# Mutating a minibinder against a halobacterial output domain

The target is a halobacterial output domain-containing protein from Haloferacales, possibly a single domain of it. All structures and binding effects here are computed rather than measured.

Target sequence: MAEPYLSHPVRRLRTDPTPDDSVSLVVELDSLSPASLESHADDCDGTVERELGFDAHLVTLPELQVDTFCEVDGVVRIETADTIGITPPPE

Starting binder: SEVIVRVRNNGRVREIESAPNVVIELPDGTEVTAPPGSTVTFTNDDYVPERPGYRRVTFYIEREGRPPVRITVDVRSEDPDDDDITLIVRRLN

The predicted pose of the binder on its target:
């Protein structure tokens, strides 16, 4: 039985989600394949946005689906996350 | 000029425009440098069981044509019950 490590913010979302909000998660895979992660996210009304390297993947899904999403095997950890884009300067 | 980005456990962060260099400064003065053209994904702070009073933040830095980078830092929190962490983002000219 391999349960992922869930960060404190993820554990809070499992019990106290905001119904109209979405959240981004960083999901680090062990034995679960990326294709299986995509299917799992899709089943939770979410999307795998991209790979981050280091077997980590960025997933966005409704907060209401986080509890169900966390019922997954073959995952090392699940953490909430945010993204900042650093655009290049013009010329 | 500076842009202050506040990160909460439920995770909302505004994307920022950067030029030429951006330094992400954590509340304890730790600096993470992300070059222009990077996308930075960072985990919302977590507890560090072996270091009470600290929160753990991981940065994933992506730049096209470059290998990805992962940096994990432990940031000292003055209030262990406060789930917020403040990032100070400044442009270096």
């Amino acid at each position: 039985m391999a349960e992922p490590y869930l960060s404190h913010p993820v554990r809070r979302l499992r019990t106290d989600p905001t119904p109209d909000d979405s959240v981004s998660l960083v999901v680090e895979l062990d034995s679960l394949s990326p294709a299986s992660l995509e299917s799992h996210a899709d089943d939770c009304d979410g999307t795998v946005e991209r790979e981050l390297g280091f077997d980590a993947h960025l997933v966005t899904l409704p907060e209401l689906q986080v509890d169900t999403f966390c019922e997954v095997d073959g995952v090392v950890r699940i953490e909430t996350a945010d993204t900042i884009g650093i655009t290049p300067p013009p010329e | 000029s500076e842009v202050i980005v506040r990160v909460r456990n439920n995770g909302r962060v505004r994307e920022i425009e950067s030029a030429p260099n951006v330094v992400i400064e954590l509340p304890d003065g730790t600096e993470v440098t992300a070059p222009p053209g990077s996308t930075v994904t960072f985990t919302n702070d977590d507890y560090v069981p072996e270091r009470p009073g600290y929160r753990r933040v991981t940065f994933y830095i992506e730049r096209e044509g470059r290998p990805p980078v992962r940096i994990t830092v432990d940031v000292r929190s003055e209030d262990p019950d406060d789930d917020d962490i403040t990032l100070i983002v400044r442009r270096l000219n």

The 93-residue binder pairs its fifth strand, backbone to backbone, with target Thr80 to Ile86. Binder Tyr60 rests on target Val26, Leu52, Phe54 and Ala56, with salt bridges nearby. Each variant is made from the parent, the best design so far, and all mutations are in the binder.

## 1. Glu62Gly, Arg70Ile, Asp83Tyr

The original residues form salt bridges with target Arg50, Glu28 and Arg12, respectively. Predicted engagement of the target wanes. All three bridges vanish, and only Ile70 keeps a contact, with target Phe54. Lost charge pairing is a likely cause.

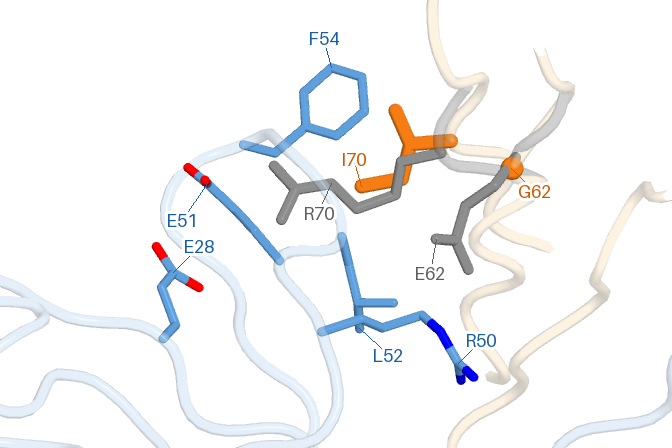
Arg70Ile and Glu62Gly near target Glu28, Arg50 and Phe54, with old side chains gray, new ones orange and target residues blue. Dashes in these pictures mark polar contacts in a single prediction; the text follows the consensus of the predictions, so the two can differ.

## 2. Asn9Gly, Asn10Arg, Arg14His, Asp46Pro

Binder Asn9 touches target Pro9, Asn10 and Arg14 make glancing contacts, and Asp46 hydrogen-bonds to target Tyr5 and His8. Predicted binding under these mutations is improved, and all four carry forward.

Arg10 forms a salt bridge with target Glu63, and Pro46 lies against target His8 and Pro9. Binder Gly11, Arg12 and His14 now pair with the target backbone between Ala81 and Gly85. Holding that stretch between two binder strands probably helps, though no mutation can be credited alone.

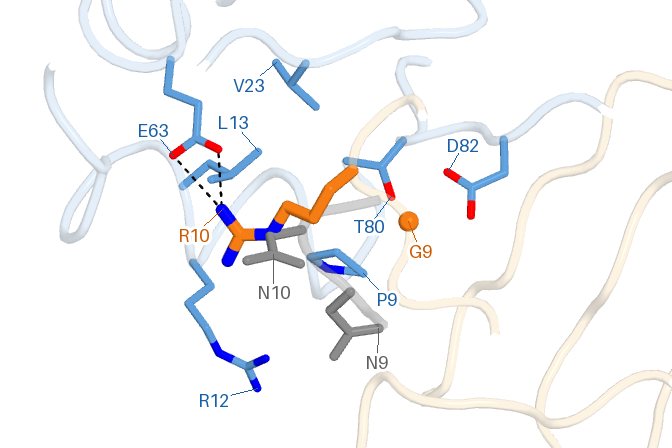
Asn10Arg and Asn9Gly near target Pro9, Glu63 and Asp82.

## 3. Arg8His, Arg10Ile, Val40Met, Asp83Leu

Binder Arg10 and Asp83 pair with target Glu63 and Arg12, while Arg8 grazes target Asp82 and Val40 bonds to target Ile84. The expected effect on affinity is detrimental. Met40 keeps the backbone bond and His8 has no stable partner. Nonpolar Ile10 and Leu83 cannot form the salt bridges, which may explain the decline.

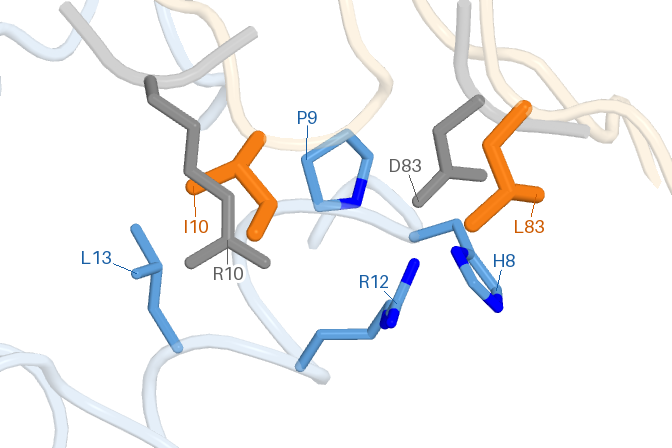
Arg10Ile and Asp83Leu near target His8, Arg12 and Leu13, with the parent overlaid on the new pose.

## 4. Gly11Thr, Val13Ala, Glu62Gln

Binder Gly11 bonds to target Ala81 and Asp82, Val13 brushes target Thr83, and Glu62 pairs with target Arg50. Modelled binding is diminished by these mutations. Ala13 gains a backbone bond to target Asp82, but Thr11 loses glycine's bonds and Gln62 trades the salt bridge for neutral hydrogen bonds. Either loss could be responsible.

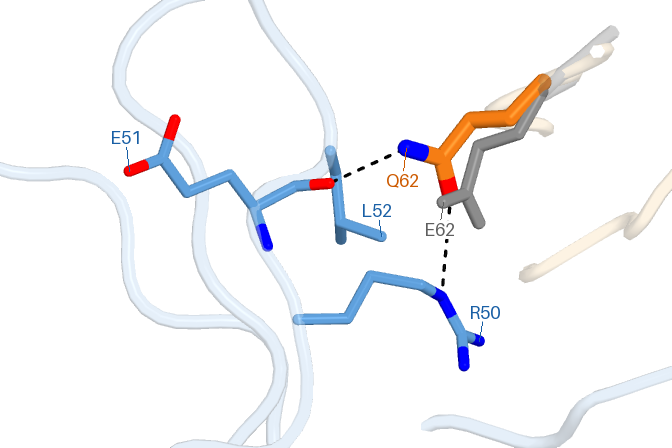
Glu62Gln beside target Arg50, Glu51 and Leu52.

## 5. Gly37Gln, Thr41Asp, Asp45Thr, Tyr60Ile

The first three parent residues hydrogen-bond to target Ile86, Arg50 and Tyr5, respectively, and Tyr60 covers the hydrophobic patch around target Leu52. The variant is predicted to be strongly affinity-reducing. It cannot be placed reliably on the target, so contacts offer no explanation.

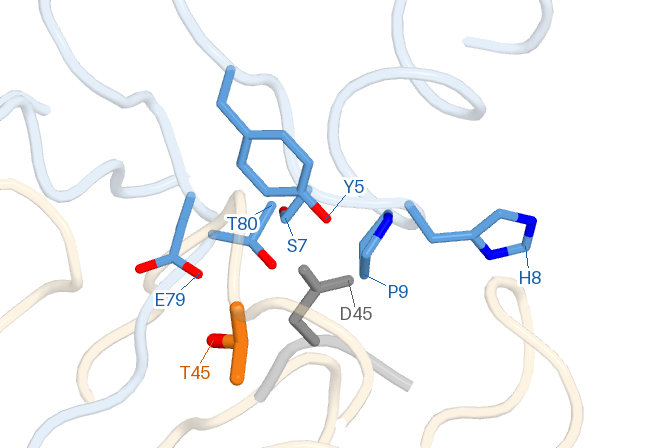
Asp45Thr near target Tyr5, Ser7 and Glu79, with the variant overlaid on the parent's pose.

## 6. Arg12Glu, Tyr60Trp, Asp83Leu

Binder Arg12 bonds through its backbone to target Asp82 and Thr83, Tyr60 covers the patch, and Asp83 pairs with the target's own Arg12. Predicted affinity comes out behind the parent's. Glu12 loses those bonds, Trp60 misses target Phe54, and Leu83 disengages. The cost may be spread across all three sites.

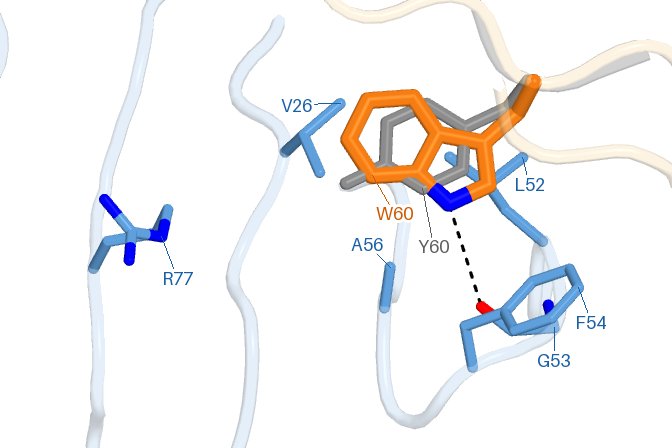
Tyr60Trp among target Val26, Leu52, Phe54 and Ala56.

## 7. Arg12His, Phe42Gly, Val69Arg, Arg70Ala

Binder Arg12 bonds to target Asp82 and Thr83, and Phe42 lies against target Asp82 and Ile84. Val69 skims target Phe54, while Arg70 pairs with target Glu28. Computed engagement wanes sharply. His12 and Gly42 keep their backbone bonds and Arg69 stays peripheral, which points to the missing aromatic ring or salt bridge.

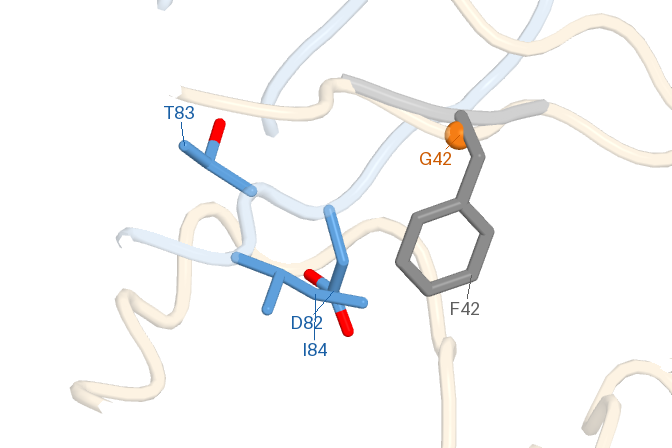
Phe42Gly beside target Asp82, Thr83 and Ile84.

## 8. Val13Trp, Glu17Met, Asp45Thr

Binder Val13 brushes target Thr83, Glu17 touches target Pro89, and Asp45 engages target Tyr5, Ser7 and His8. Predicted binding is impaired. Trp13 and Met17 gain backbone bonds, and Thr45 replaces a like-charge approach to target Glu79 with a hydrogen bond. Losing the bonds to target Tyr5 and His8, and one from binder Ile16, may outweigh these gains.

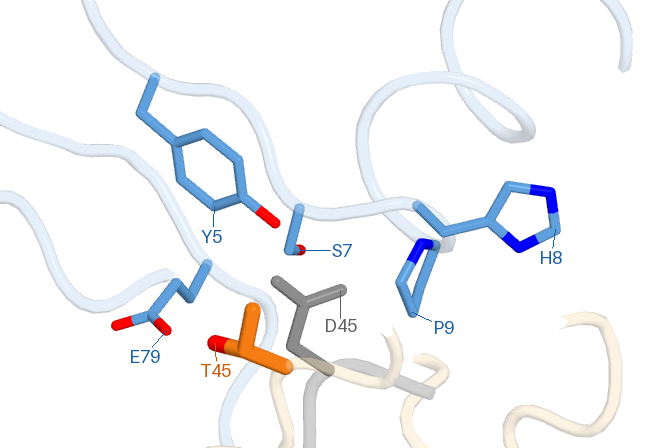
Asp45Thr near target Tyr5, His8 and Glu79.

## 9. His14Arg, Glu17Ser, Glu62Gln

Binder His14 pairs with the backbone of target Thr83 and Gly85, Glu17 touches target Pro89, and Glu62 bridges to target Arg50. The expected effect on affinity is detrimental. Arg14 disengages, Ser17 makes only faint contact, and Gln62 hydrogen-bonds without charge pairing. Binder residues 10 and 11 also lose backbone bonds, suggesting that this edge loosens.

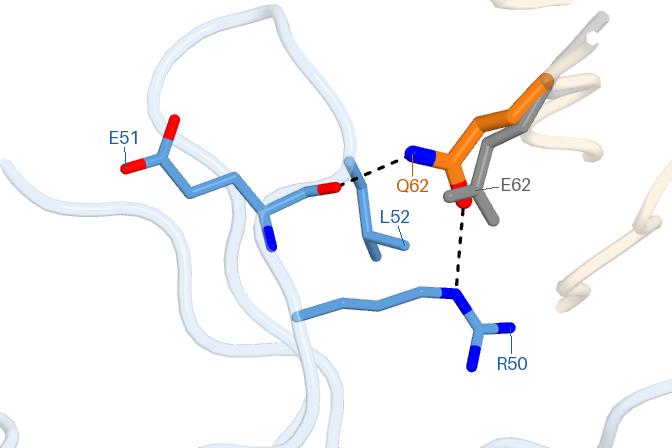
Glu62Gln with target Arg50, Glu51 and Leu52.

## 10. His14Ser, Pro68Ile, Arg70Tyr

Binder His14 pairs with the target strand, Pro68 rests on target Leu52 and Phe54, and Arg70 bridges to target Glu28. Modelled binding is diminished. Ser14 and Ile68 have no lasting contacts, and Tyr70 retains only target Phe54. Weaker strand pairing and the lost charge both plausibly contribute.

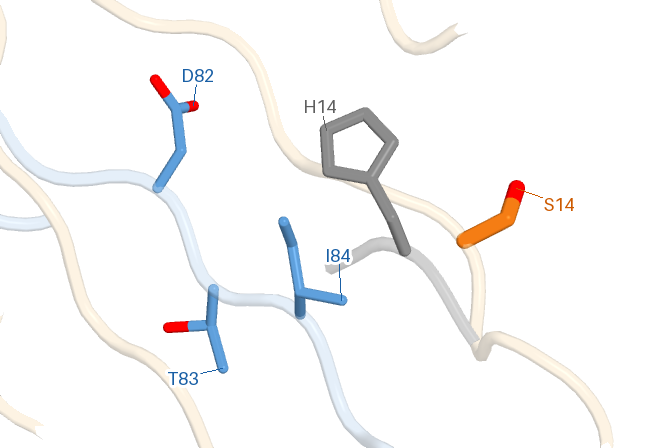
His14Ser near target Asp82, Thr83 and Ile84.

## 11. Gly9Ser, Ile16Asn, Val40Ile, Thr41Ala

Binder Gly9 skims the target, Ile16 and Val40 pair with its strand around Ile84, and Thr41 hydrogen-bonds to target Arg50. The prediction classes this variant as affinity-reducing. Ser9 stays marginal and Ile40 adds packing, but Ala41 lacks the bonding hydroxyl. Asn16 loses both packing and backbone bonds, perhaps because a polar amide suits target Ile84 poorly.

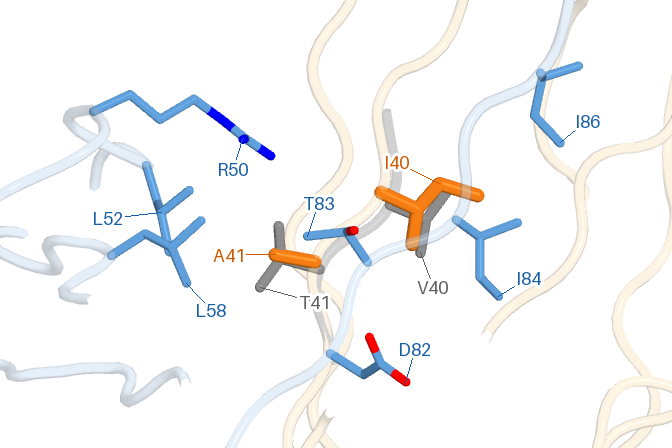
Thr41Ala and Val40Ile near target Arg50, Leu52, Ile84 and Ile86.

## 12. Glu15Ser, Glu17Arg, Asp83Phe

Binder Glu15 grazes target Gly85 and Thr87, Glu17 touches target Pro89, and Asp83 bonds to target His8 and Arg12. Computed affinity comes out behind the parent's. Phe83 exchanges polar bonds for packing against target His8, Pro9 and Arg12, while Ser15 and Arg17 hardly engage. The contacts single out no cause.

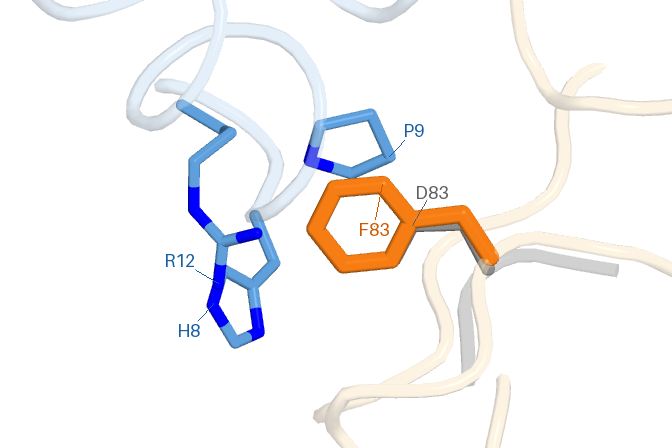
Asp83Phe beside target His8, Pro9 and Arg12.

## 13. Arg8Asp, Gly11Thr, Asp83Tyr

Binder Arg8 grazes target Asp82, Gly11 bonds to target Ala81 and Asp82, and Asp83 bridges to target Arg12. Predicted engagement intensifies, and this variant becomes the parent.

Thr11 nestles against target Val23 and Ser24, hydrogen-bonding to the latter's backbone. Tyr83 covers target His8, Pro9 and Arg12, while Asp8 has no stable contact. The new packing may repay the lost polar bonds. Gly11Thr and Asp83Tyr each appeared in a losing variant, so the accompanying mutations seem to matter.

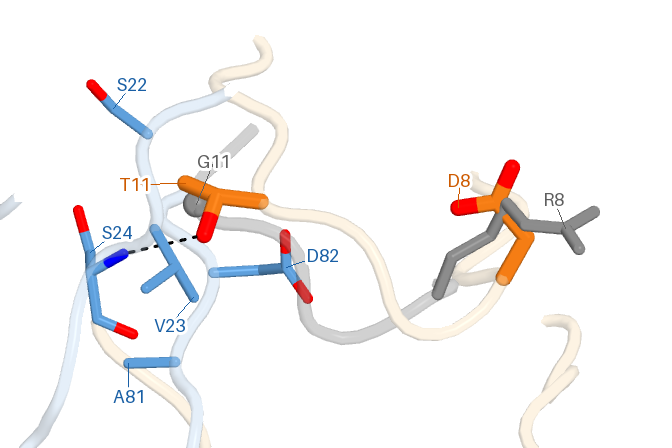
Gly11Thr and Arg8Asp near target Val23, Ser24 and Asp82.

## 14. Thr11Gly, His14Arg, Glu17Val

Binder Thr11 holds target Val23 and Ser24, His14 pairs with target Thr83 and Gly85, and Glu17 touches target Pro89. Predicted binding is severely impaired. Val17 gains a backbone bond to target Thr87, but Gly11 and Arg14 make only light contact, and binder Ile16 and Ser18 lose their pairing. Disruption along the second strand is the likely cost.

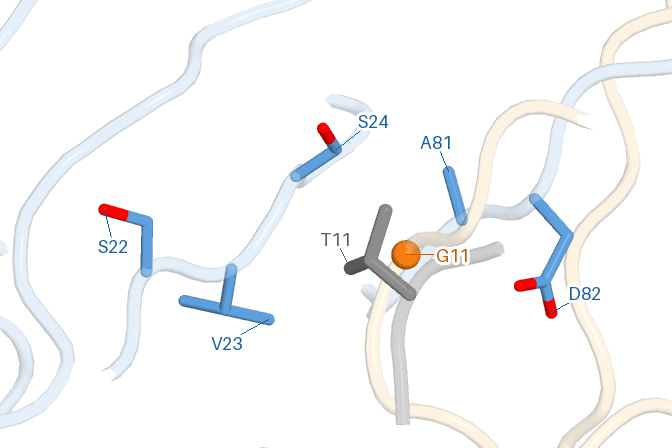
Thr11Gly near target Val23, Ser24 and Ala81.

## 15. Arg10Asn, His14Pro, Asn44Gln, Tyr83Asp

In this parent, Arg10 bridges to target Asp21 and His14 pairs with the target strand. Asn44 brushes target Pro9, which Tyr83 covers. The expected effect on affinity is strongly detrimental. Asp83 regains its salt bridge, Asn10 loses one, and Gln44 stays marginal. Pro14 lacks a backbone amide hydrogen, which probably explains its lost pairing.

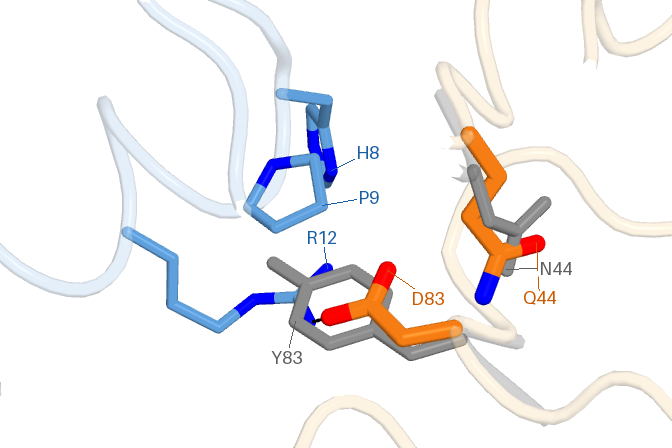
Tyr83Asp and Asn44Gln near target His8, Pro9 and Arg12.

## 16. Ile16Leu, Ser18His, Tyr60Gln, Glu62Asp

Binder Ile16 and Ser18 bond to target Thr87, Tyr60 covers the hydrophobic patch, and Glu62 bridges to target Arg50. Modelled binding is greatly diminished. Leu16 preserves its contacts, while His18 trades its bond for contact with target Pro90. Gln60 leaves most of the patch, and the shorter Asp62 misses target Arg50, both probably costly changes.

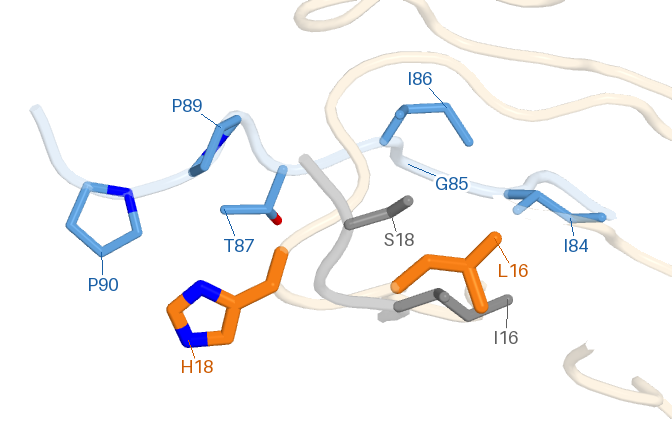
Ile16Leu and Ser18His near target Ile84, Thr87 and Pro90.

## 17. Ser18Pro, Thr39Ser, Phe42Lys, Tyr60Ala

Binder Ser18 bonds to target Thr87, Thr39 is marginal, and Phe42 and Tyr60 cover surfaces around target Ile84 and Leu52. The variant is predicted to be strongly affinity-reducing. No dependable pose emerges, so blaming the two lost aromatic rings or the proline within a strand is conjecture.

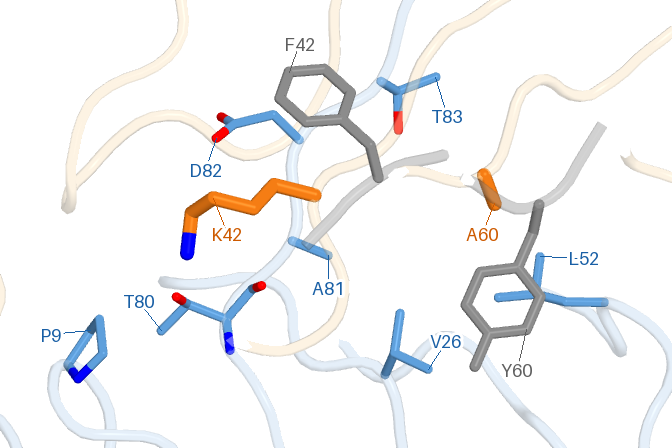
Phe42Lys and Tyr60Ala near target Val26, Leu52 and Asp82, with the variant overlaid on the parent's pose.

## 18. Val7Ser, Glu15Val, Pro35Ala, Ser38Phe

Binder Val7 and Pro35 graze target Asp82 and Ile86, while Glu15 and Ser38 hydrogen-bond to target Thr87 and Ile86. Predicted affinity comes out far behind the parent's. Ser7 gains a bond to target Asp82, Val15 loses glutamate's bond, and Ala35 and Phe38 keep the old contacts. These modest changes do not explain so large a drop.

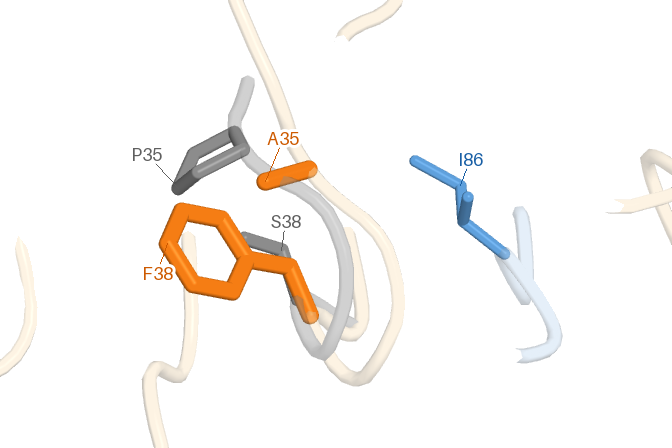
Ser38Phe and Pro35Ala beside target Ile86.

## The resulting design

Variant 13 is the best overall, with predicted binding far better than the starting design's. It carries Arg8Asp, Asn9Gly, Asn10Arg, Gly11Thr, Arg14His, Asp46Pro and Asp83Tyr.

Final binder: SEVIVRVDGRTRVHEIESAPNVVIELPDGTEVTAPPGSTVTFTNDPYVPERPGYRRVTFYIEREGRPPVRITVDVRSEDPDDYDITLIVRRLN

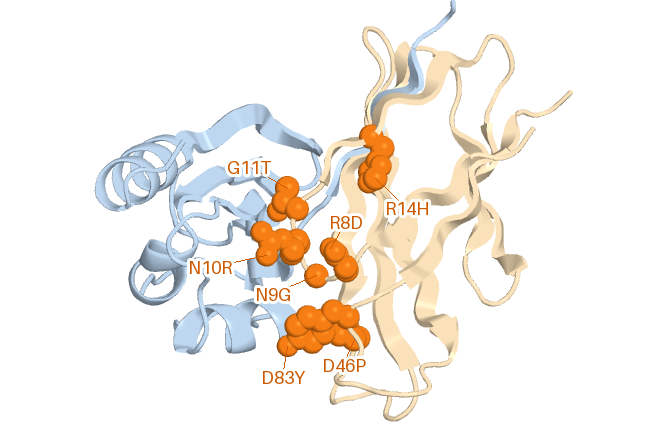
The final complex, with the target pale blue, the binder pale orange and side chains that differ from the start as orange spheres.

## What this target wants

The predictions favor holding the target's Asp82 to Thr87 strand between two binder strands, through the backbones of positions 12, 14, 16 and 18 and of 37, 38, 40 and 42. Histidine is preferred at 14, where every replacement loses the pairing, and an aliphatic side chain at 16.

They also favor aromatic Phe42 and Tyr60 on the target's hydrophobic surfaces, with Glu62, Arg70 and Arg10 opposite complementary charges. Binder Thr11 against target Val23 and Ser24, and Pro46 and Tyr83 against target His8 and Pro9, suit the best combination.

Because mutations always come in groups, individual preferences remain inferences. The predictions argue against proline in the second strand, small or polar replacements at 16, 42 and 60, and giving up the salt bridges to target Arg50 and Glu28.